The target is Orphan protein, possibly a single domain of it: MSEIQFLNVDLELESKHDISALVEDLKRNAVVLHYDKDDYRELARIESSAEVTSPNKAINHLCELIESCSKAALKQWLGCKKRTFDIGFTSGTSPKCYSQAIDVDTLLRISAIGAGIEITLYPIEK

The starting minibinder: NSNKTPAEQIKEDIRNFALVVLKRLKNKLIMLNAADSTEQKDKLKADIKSLIEQLEEVYQIVSKNPKEYQLSEEQIKEMEDALEKAKKALEQ

Structure prediction before any mutation:
């Protein structure tokens, strides 16, 4: 029996410009999964370091970190061409109906910082 | 809350970070097992490598005196097992 569950929210960042100040500010209160830079772009993936049990809580924590960044980090954030919360779930057969809400206040926060949402399902067969 | 000294708060933060990174590593291993595209697998492997590095760093701190960080011997073993499993997954 395969269970449907929320796994993580990954904050996905892509910029043609330096985002090192942004990554440094986020690193203090988040798990930086990846920070790669080459001649063409910089990429980062970040997750909340808080114990979160829902996408709503995870996104709220990450929004708080972005909202409280230094001026230099916020400038870099605004310059990113990709700012996306990727919400990961397993897919499965149990429960038959599975729901996770993003409430209105969280949607307003996402919009205010200029971020998007992506949903990724990971099939767990067997 | 002001119940804790700064030193006690730092130890609690280290403990919590260790447990979060452990959970994130376990979740990324689940995702890797489910992935079927090269692009997705490469992305997940990079994430797992980063989590291994971060978990190893905090493990070196907490494993010296787990009781000081309110971690059981079972939780320390869990970190060791996850690190071993994750490193093997990257060698695939």

All structures and outcomes here come from computational prediction, and none has been measured in an experiment.

## Round 1

The binder takes three mutations in helix 1: phenylalanine 17 to valine, methionine 31 to arginine and alanine 34 to leucine. Predicted binding is much weaker. Originally, Met31 rests against target Leu7, Asn8 and Tyr122, Ala34 against Tyr122 and Pro123, and Phe17 grazes Val31. The variant cannot be placed reliably, so charge or crowding near Tyr122 is only a possible cause. The starting design remains the incumbent, the best so far, on which each round builds.

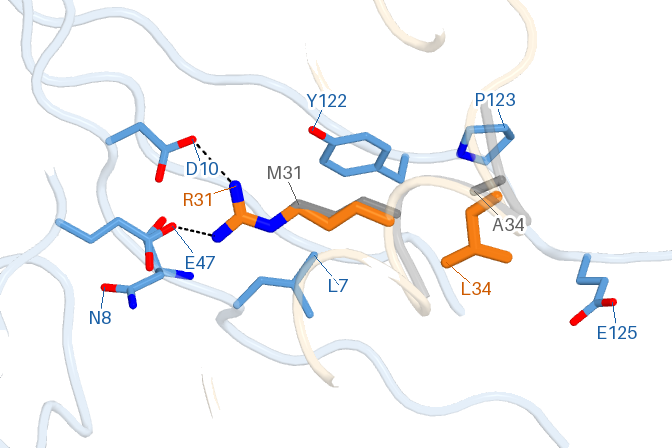
Methionine 31 to arginine and alanine 34 to leucine, with old side chains gray, new ones orange and target residues, including Leu7 and Tyr122, blue. In every panel, a dashed line is a polar contact in that particular model; the text follows the consensus of the predictions, so the two can differ.

## Round 2

Methionine 31 to lysine, with glutamine 40 to glutamate in helix 2, gives a poorer predicted binder. Lys31 still meets target Leu7 and Tyr122, adding a hydrogen bond to Asn8 and a salt bridge to Asp10, while binder position 40 stays peripheral. These bonds may not repay the cost of stripping water from a charge.

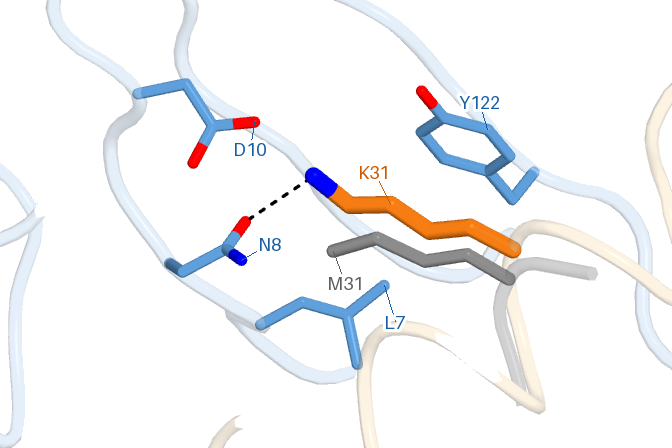
Methionine 31 to lysine beside target Leu7, Asn8, Asp10 and Tyr122.

## Round 3

With arginine 24 to histidine and methionine 31 to glutamine, predicted affinity rises. Arg24 forms a salt bridge with target Glu47 and hydrogen-bonds to the backbone of Ser48 and Ala50. His24 keeps the Ser48 bond, hydrogen-bonds to Asn8 and Glu47, and lies against Val31 and Glu47. Gln31 preserves contact with target Leu7 and Tyr122, and binder Ile30 now reaches Leu7. Either mutation could be responsible, and both are carried forward.

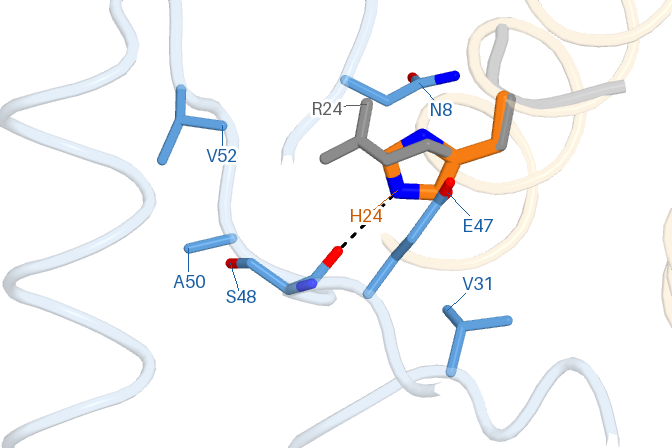
Arginine 24 to histidine among target Asn8, Val31, Glu47 and Ser48.

## Round 4

Lysine 28 to histidine, lysine 43 to glutamate and leucine 51 to methionine are together predicted to be strongly deleterious. His28 hydrogen-bonds to target Glu47 but lacks the lysine's salt bridges to Asp10 and Glu47. Glu43 pairs with target Arg45 instead of Glu12, and Met51 keeps the contact with target Leu33. Removing positive charge from this acidic surface is a plausible cause.

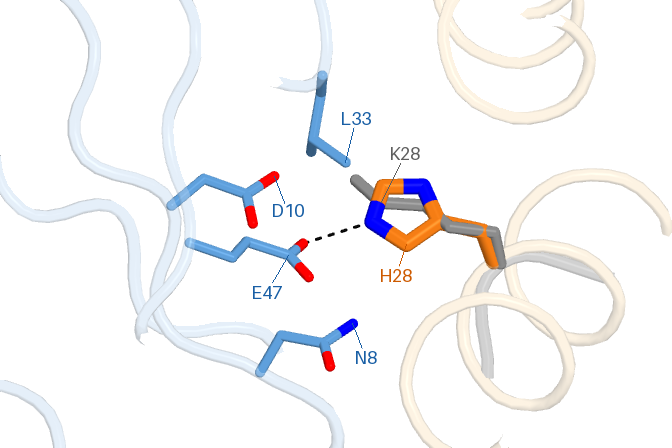
Lysine 28 to histidine near target Asp10 and Glu47.

## Round 5

Leucine 51 to isoleucine, in helix 2, weakens predicted binding. Both side chains touch target Leu33, and binder Lys43 and Asp47 even gain contacts with target Arg45. The contacts do not explain the loss, though isoleucine's branching near the backbone may suit the helix less well.

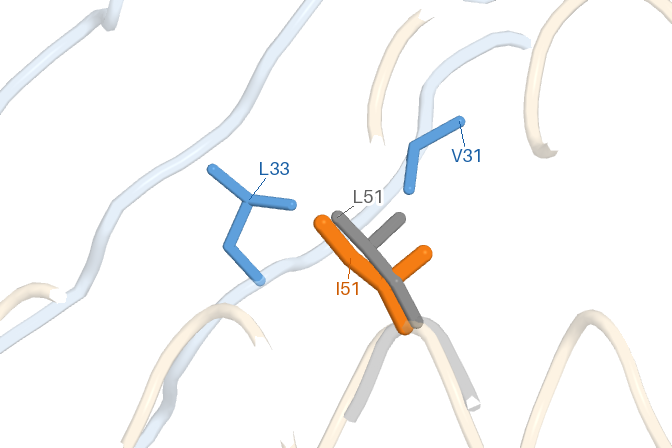
Leucine 51 to isoleucine beside target Val31 and Leu33.

## Round 6

Glutamine 54 to tyrosine, in helix 2, makes a better predicted binder and joins the incumbent. Tyr54 retains the hydrogen bond to the backbone of target Val32 and also covers Val31, which binder His24 no longer touches. Binder Val20 gains contact with target Glu51. The ring probably helps by burying nonpolar surface without sacrificing the polar bond.

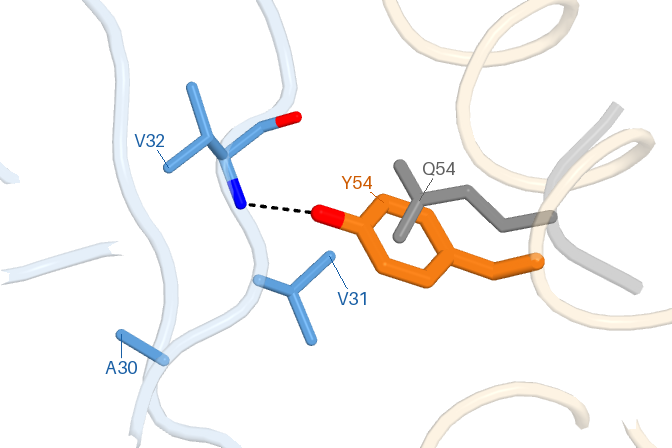
Glutamine 54 to tyrosine with target Ala30, Val31 and Val32.

## Round 7

On changing leucine 51 to tryptophan, predicted affinity falls sharply. The large ring reaches beyond target Leu33 to Val31 and Glu47. Meanwhile, binder Val20 loses target Ser49, and His24 loses its packing against Glu47 and its bond to Ser48. Bulk on helix 2 seems to disturb the seating of helix 1.

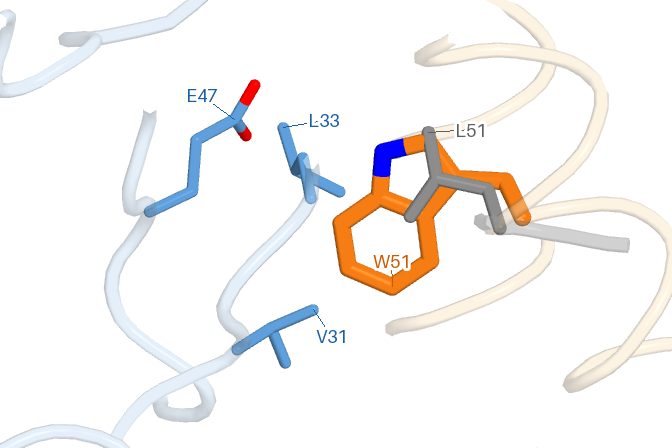
Leucine 51 to tryptophan among target Val31, Leu33 and Glu47.

## Round 8

Histidine 24 to asparagine is predicted to be deleterious. Asn24 still hydrogen-bonds to target Glu47, but neither lies against it nor bonds to the Ser48 backbone. The smaller amide apparently cannot span the site as the ring does.

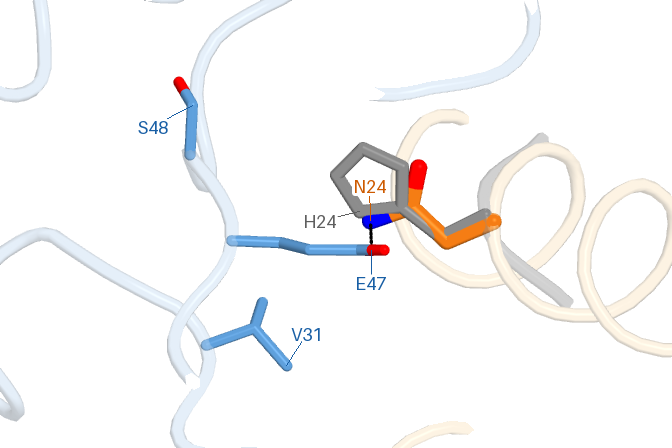
Histidine 24 to asparagine near target Glu47 and Ser48.

## Round 9

Valine 21 to serine, histidine 24 to arginine and leucine 51 to tyrosine yield a poorer predicted binder. Arg24 recovers its salt bridge to target Glu47, which Tyr51 also hydrogen-bonds, and binder position 21 stays off the interface. However, binder Val20 and Ile30 lose target Ser49 and Leu7, respectively. As with tryptophan, larger side chains may gain locally at a cost elsewhere.

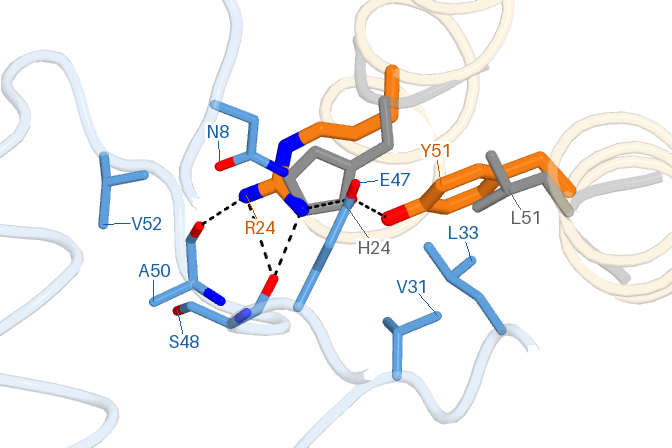
Histidine 24 to arginine and leucine 51 to tyrosine around target Val31, Leu33 and Glu47.

## Round 10

Asparagine 16 to lysine, phenylalanine 17 to tyrosine and alanine 46 to isoleucine come together. Predicted binding is stronger, and all three enter the incumbent. On helix 2, Ile46 settles against target His34, which alanine only brushes. Lys16 comes just within reach of target Glu51, while Tyr17 gives up phenylalanine's contact with target Val31. Better packing at His34 is a reasonable explanation, but no variant isolates it.

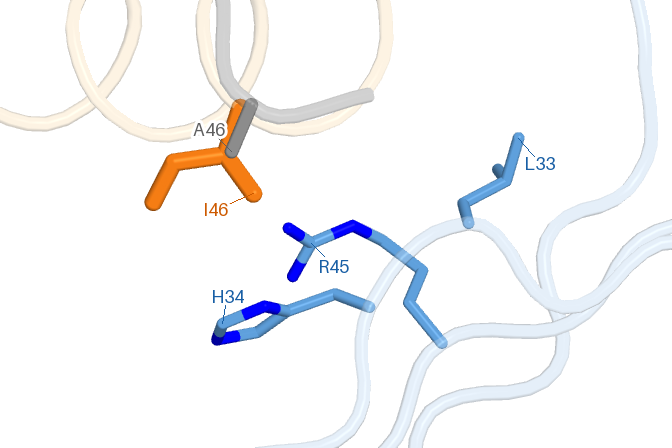
Alanine 46 to isoleucine beside target Leu33, His34 and Arg45.

## Round 11

With glutamine 31 to isoleucine and aspartate 47 to glutamate, predicted affinity falls steeply. In the incumbent, Gln31 hydrogen-bonds to target Asn8, which isoleucine's side chain cannot do. The binder's new Glu47 keeps the salt bridge to target Arg45, but binder Lys43 loses its bridge to Glu12, and Ala34 parts from target Tyr122. Either mutation may contribute.

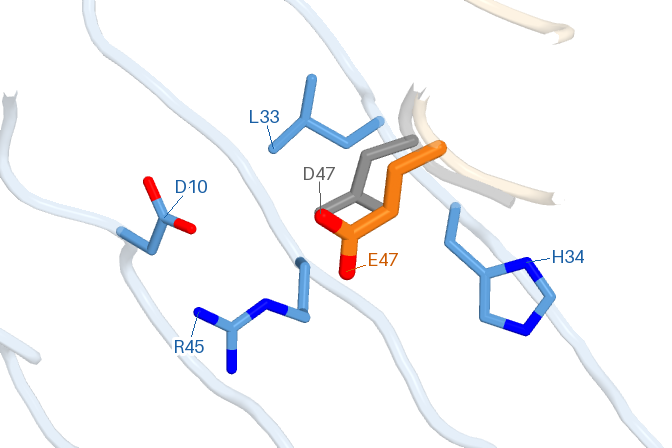
Aspartate 47 to glutamate near target Asp10, Leu33 and Arg45.

## Round 12

Lysine 16 to leucine is predicted to be neutral, so the incumbent keeps lysine. Both residues merely skim target Glu51, suggesting that charge matters little at this helix 1 position.

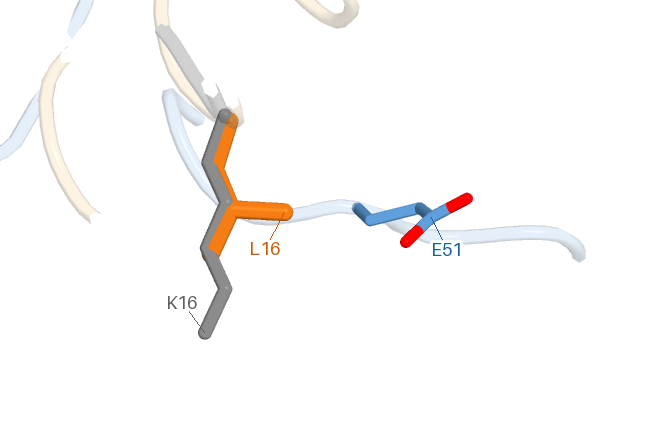
Lysine 16 to leucine beside target Glu51.

## Round 13

Valine 20 to lysine, lysine 43 to leucine and leucine 51 to methionine produce a far poorer predicted binder. In the incumbent, Val20 sits against target Ser49 and Glu51, Lys43 pairs with Glu12, and Leu51 meets Leu33. Leucine cannot supply that salt bridge, but without a dependable model of the new complex the cause stays uncertain.

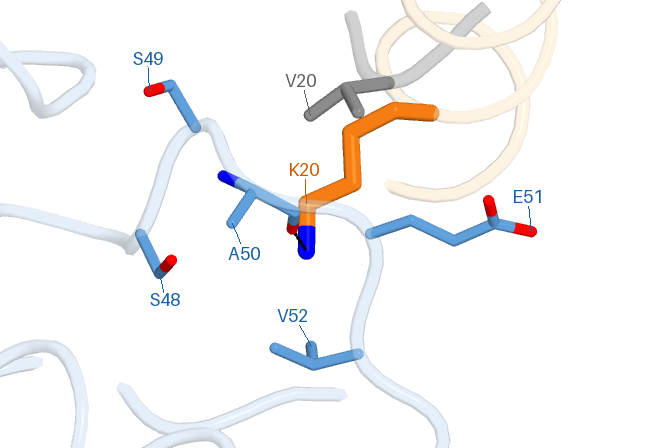
Valine 20 to lysine near target Ser49 and Glu51.

## Round 14

After lysine 16 to asparagine, asparagine 27 to leucine and isoleucine 30 to glutamine, predicted binding is much weaker. Leu27 still touches target Leu7 but loses the hydrogen bond to its backbone. Gln30 makes only glancing contacts where isoleucine fits against target Leu7 and Ile124. These losses probably matter more than the change at peripheral position 16.

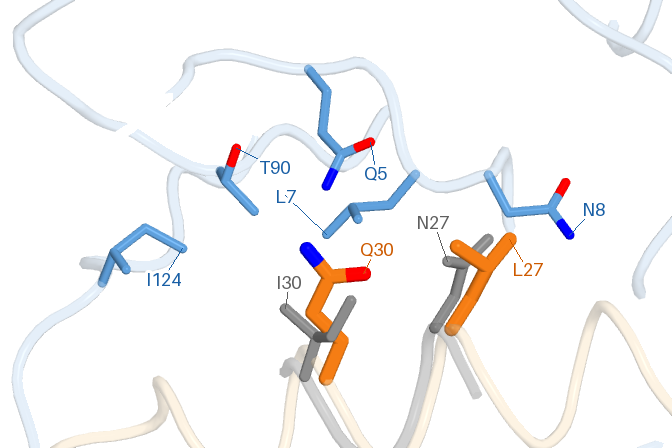
Isoleucine 30 to glutamine and asparagine 27 to leucine around target Leu7 and Ile124.

## Round 15

Isoleucine 30 to aspartate is predicted to be highly deleterious. Asp30 loses target Leu7 and Ile124, and the binder shifts, loosening His24 from target Glu47 and Ser48 despite a new salt bridge between binder Lys23 and target Glu51. A carboxylate appears ill suited to the nonpolar patch.

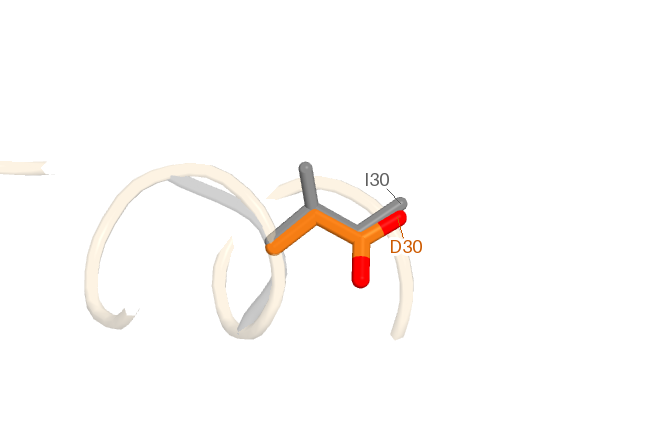
Isoleucine 30 to aspartate, with the old binder superimposed on the new pose and no target residue near enough to draw.

## Round 16

Alanine 34 to isoleucine, lysine 43 to arginine and leucine 51 to arginine lower predicted affinity greatly. No trustworthy bound arrangement emerges. Isoleucine may crowd alanine's place beside target Tyr122 and Pro123, Arg43 may alter the pairing with target Glu12, and Arg51 would bring charge to target Leu33. These possibilities cannot be separated.

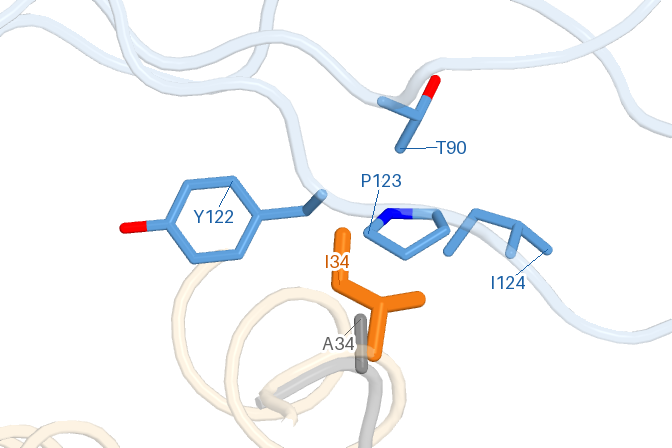
Alanine 34 to isoleucine near target Tyr122 and Pro123, with the variant superimposed on the earlier pose.

## Round 17

Leucine 51 to proline gives a much poorer predicted binder. Contact with target Leu33 persists, although binder Ala34 loses target Pro123. Proline lacks the backbone hydrogen that helical bonding needs, so damage to helix 2 is a likelier explanation than this small contact change.

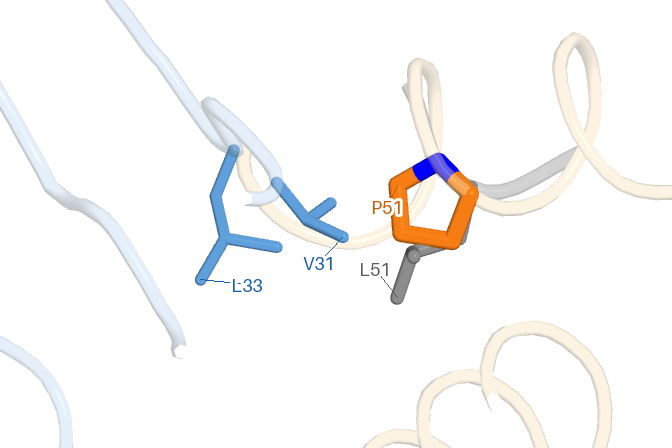
Leucine 51 to proline beside target Val31 and Leu33.

## Round 18

Lysine 23 to glycine and isoleucine 30 to valine leave predicted affinity about unchanged, and neither is kept. Gly23 gives up only a faint contact with target Val52. Val30 touches target Leu7 and Ile124 more lightly than isoleucine but remains nonpolar, perhaps why it is tolerated where aspartate is not.

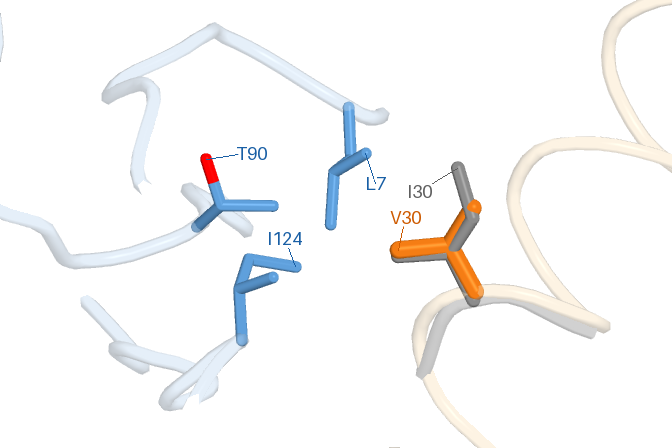
Isoleucine 30 to valine among target Leu7, Thr90 and Ile124.

## Round 19

With glutamine 31 to valine, predicted binding is far weaker. Val31 touches target Leu7 and Tyr122 but loses the hydrogen bond to Asn8, while binder Ile30 and Ala34 slip from Leu7 and Tyr122, respectively. This echoes round 11, suggesting that a nonpolar side chain branched near the backbone fits poorly here.

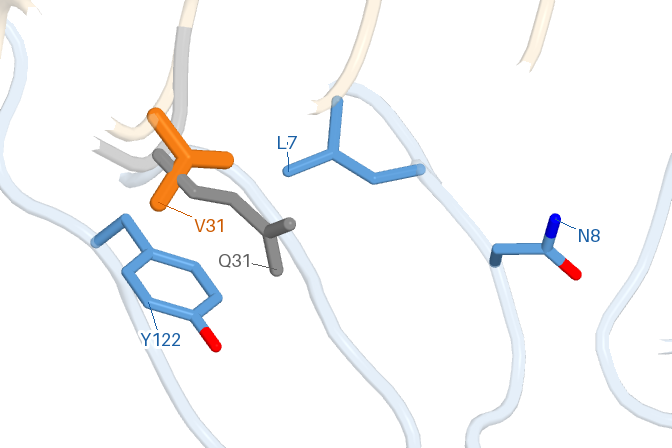
Glutamine 31 to valine beside target Leu7, Asn8 and Tyr122.

## The resulting design

The best design overall is the incumbent from round 10: NSNKTPAEQIKEDIRKYALVVLKHLKNKLIQLNAADSTEQKDKLKIDIKSLIEYLEEVYQIVSKNPKEYQLSEEQIKEMEDALEKAKKALEQ

It carries Lys16, Tyr17, His24, Gln31, Ile46 and Tyr54, and is a far better predicted binder than the starting design.

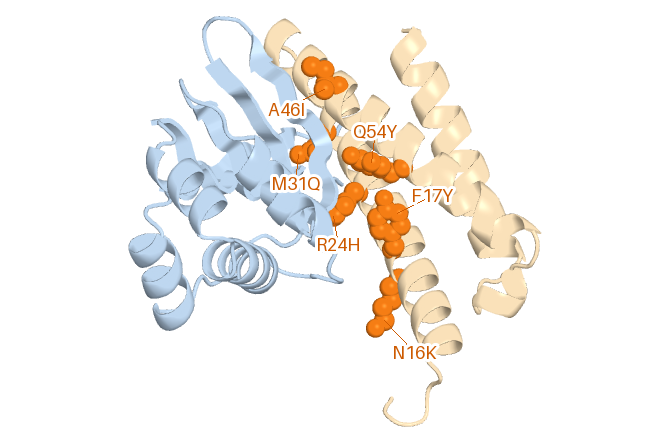
The whole final complex, with the target pale blue, the binder pale orange and side chains that differ from the start as orange spheres.

## What the target wants

On binder helix 1, the predictions favor histidine at 24 against target Glu47 and Ser48, and a nonpolar residue at 30 against Leu7 and Ile124. At 31 they favor glutamine, which combines packing with an uncharged hydrogen bond to target Asn8. Less directly, they support keeping Val20, the backbone-bonding Asn27, a small Ala34, and Lys28 opposite target Asp10 and Glu47.

On helix 2, they favor leucine at 51 against target Leu33 and tyrosine at 54 over Val31 and Val32. The preferred model also pairs binder Lys43 with target Glu12, Ile46 with His34, Asp47 with Arg45, and Ser50 with the Leu33 backbone.

The predictions argue against aspartate at binder position 30, valine and probably isoleucine or positive charge at 31, and large rings, isoleucine or proline at 51. Removing the salt-bridging lysines also looks risky. Overall, they favor adding contacts while both helices stay seated against the target.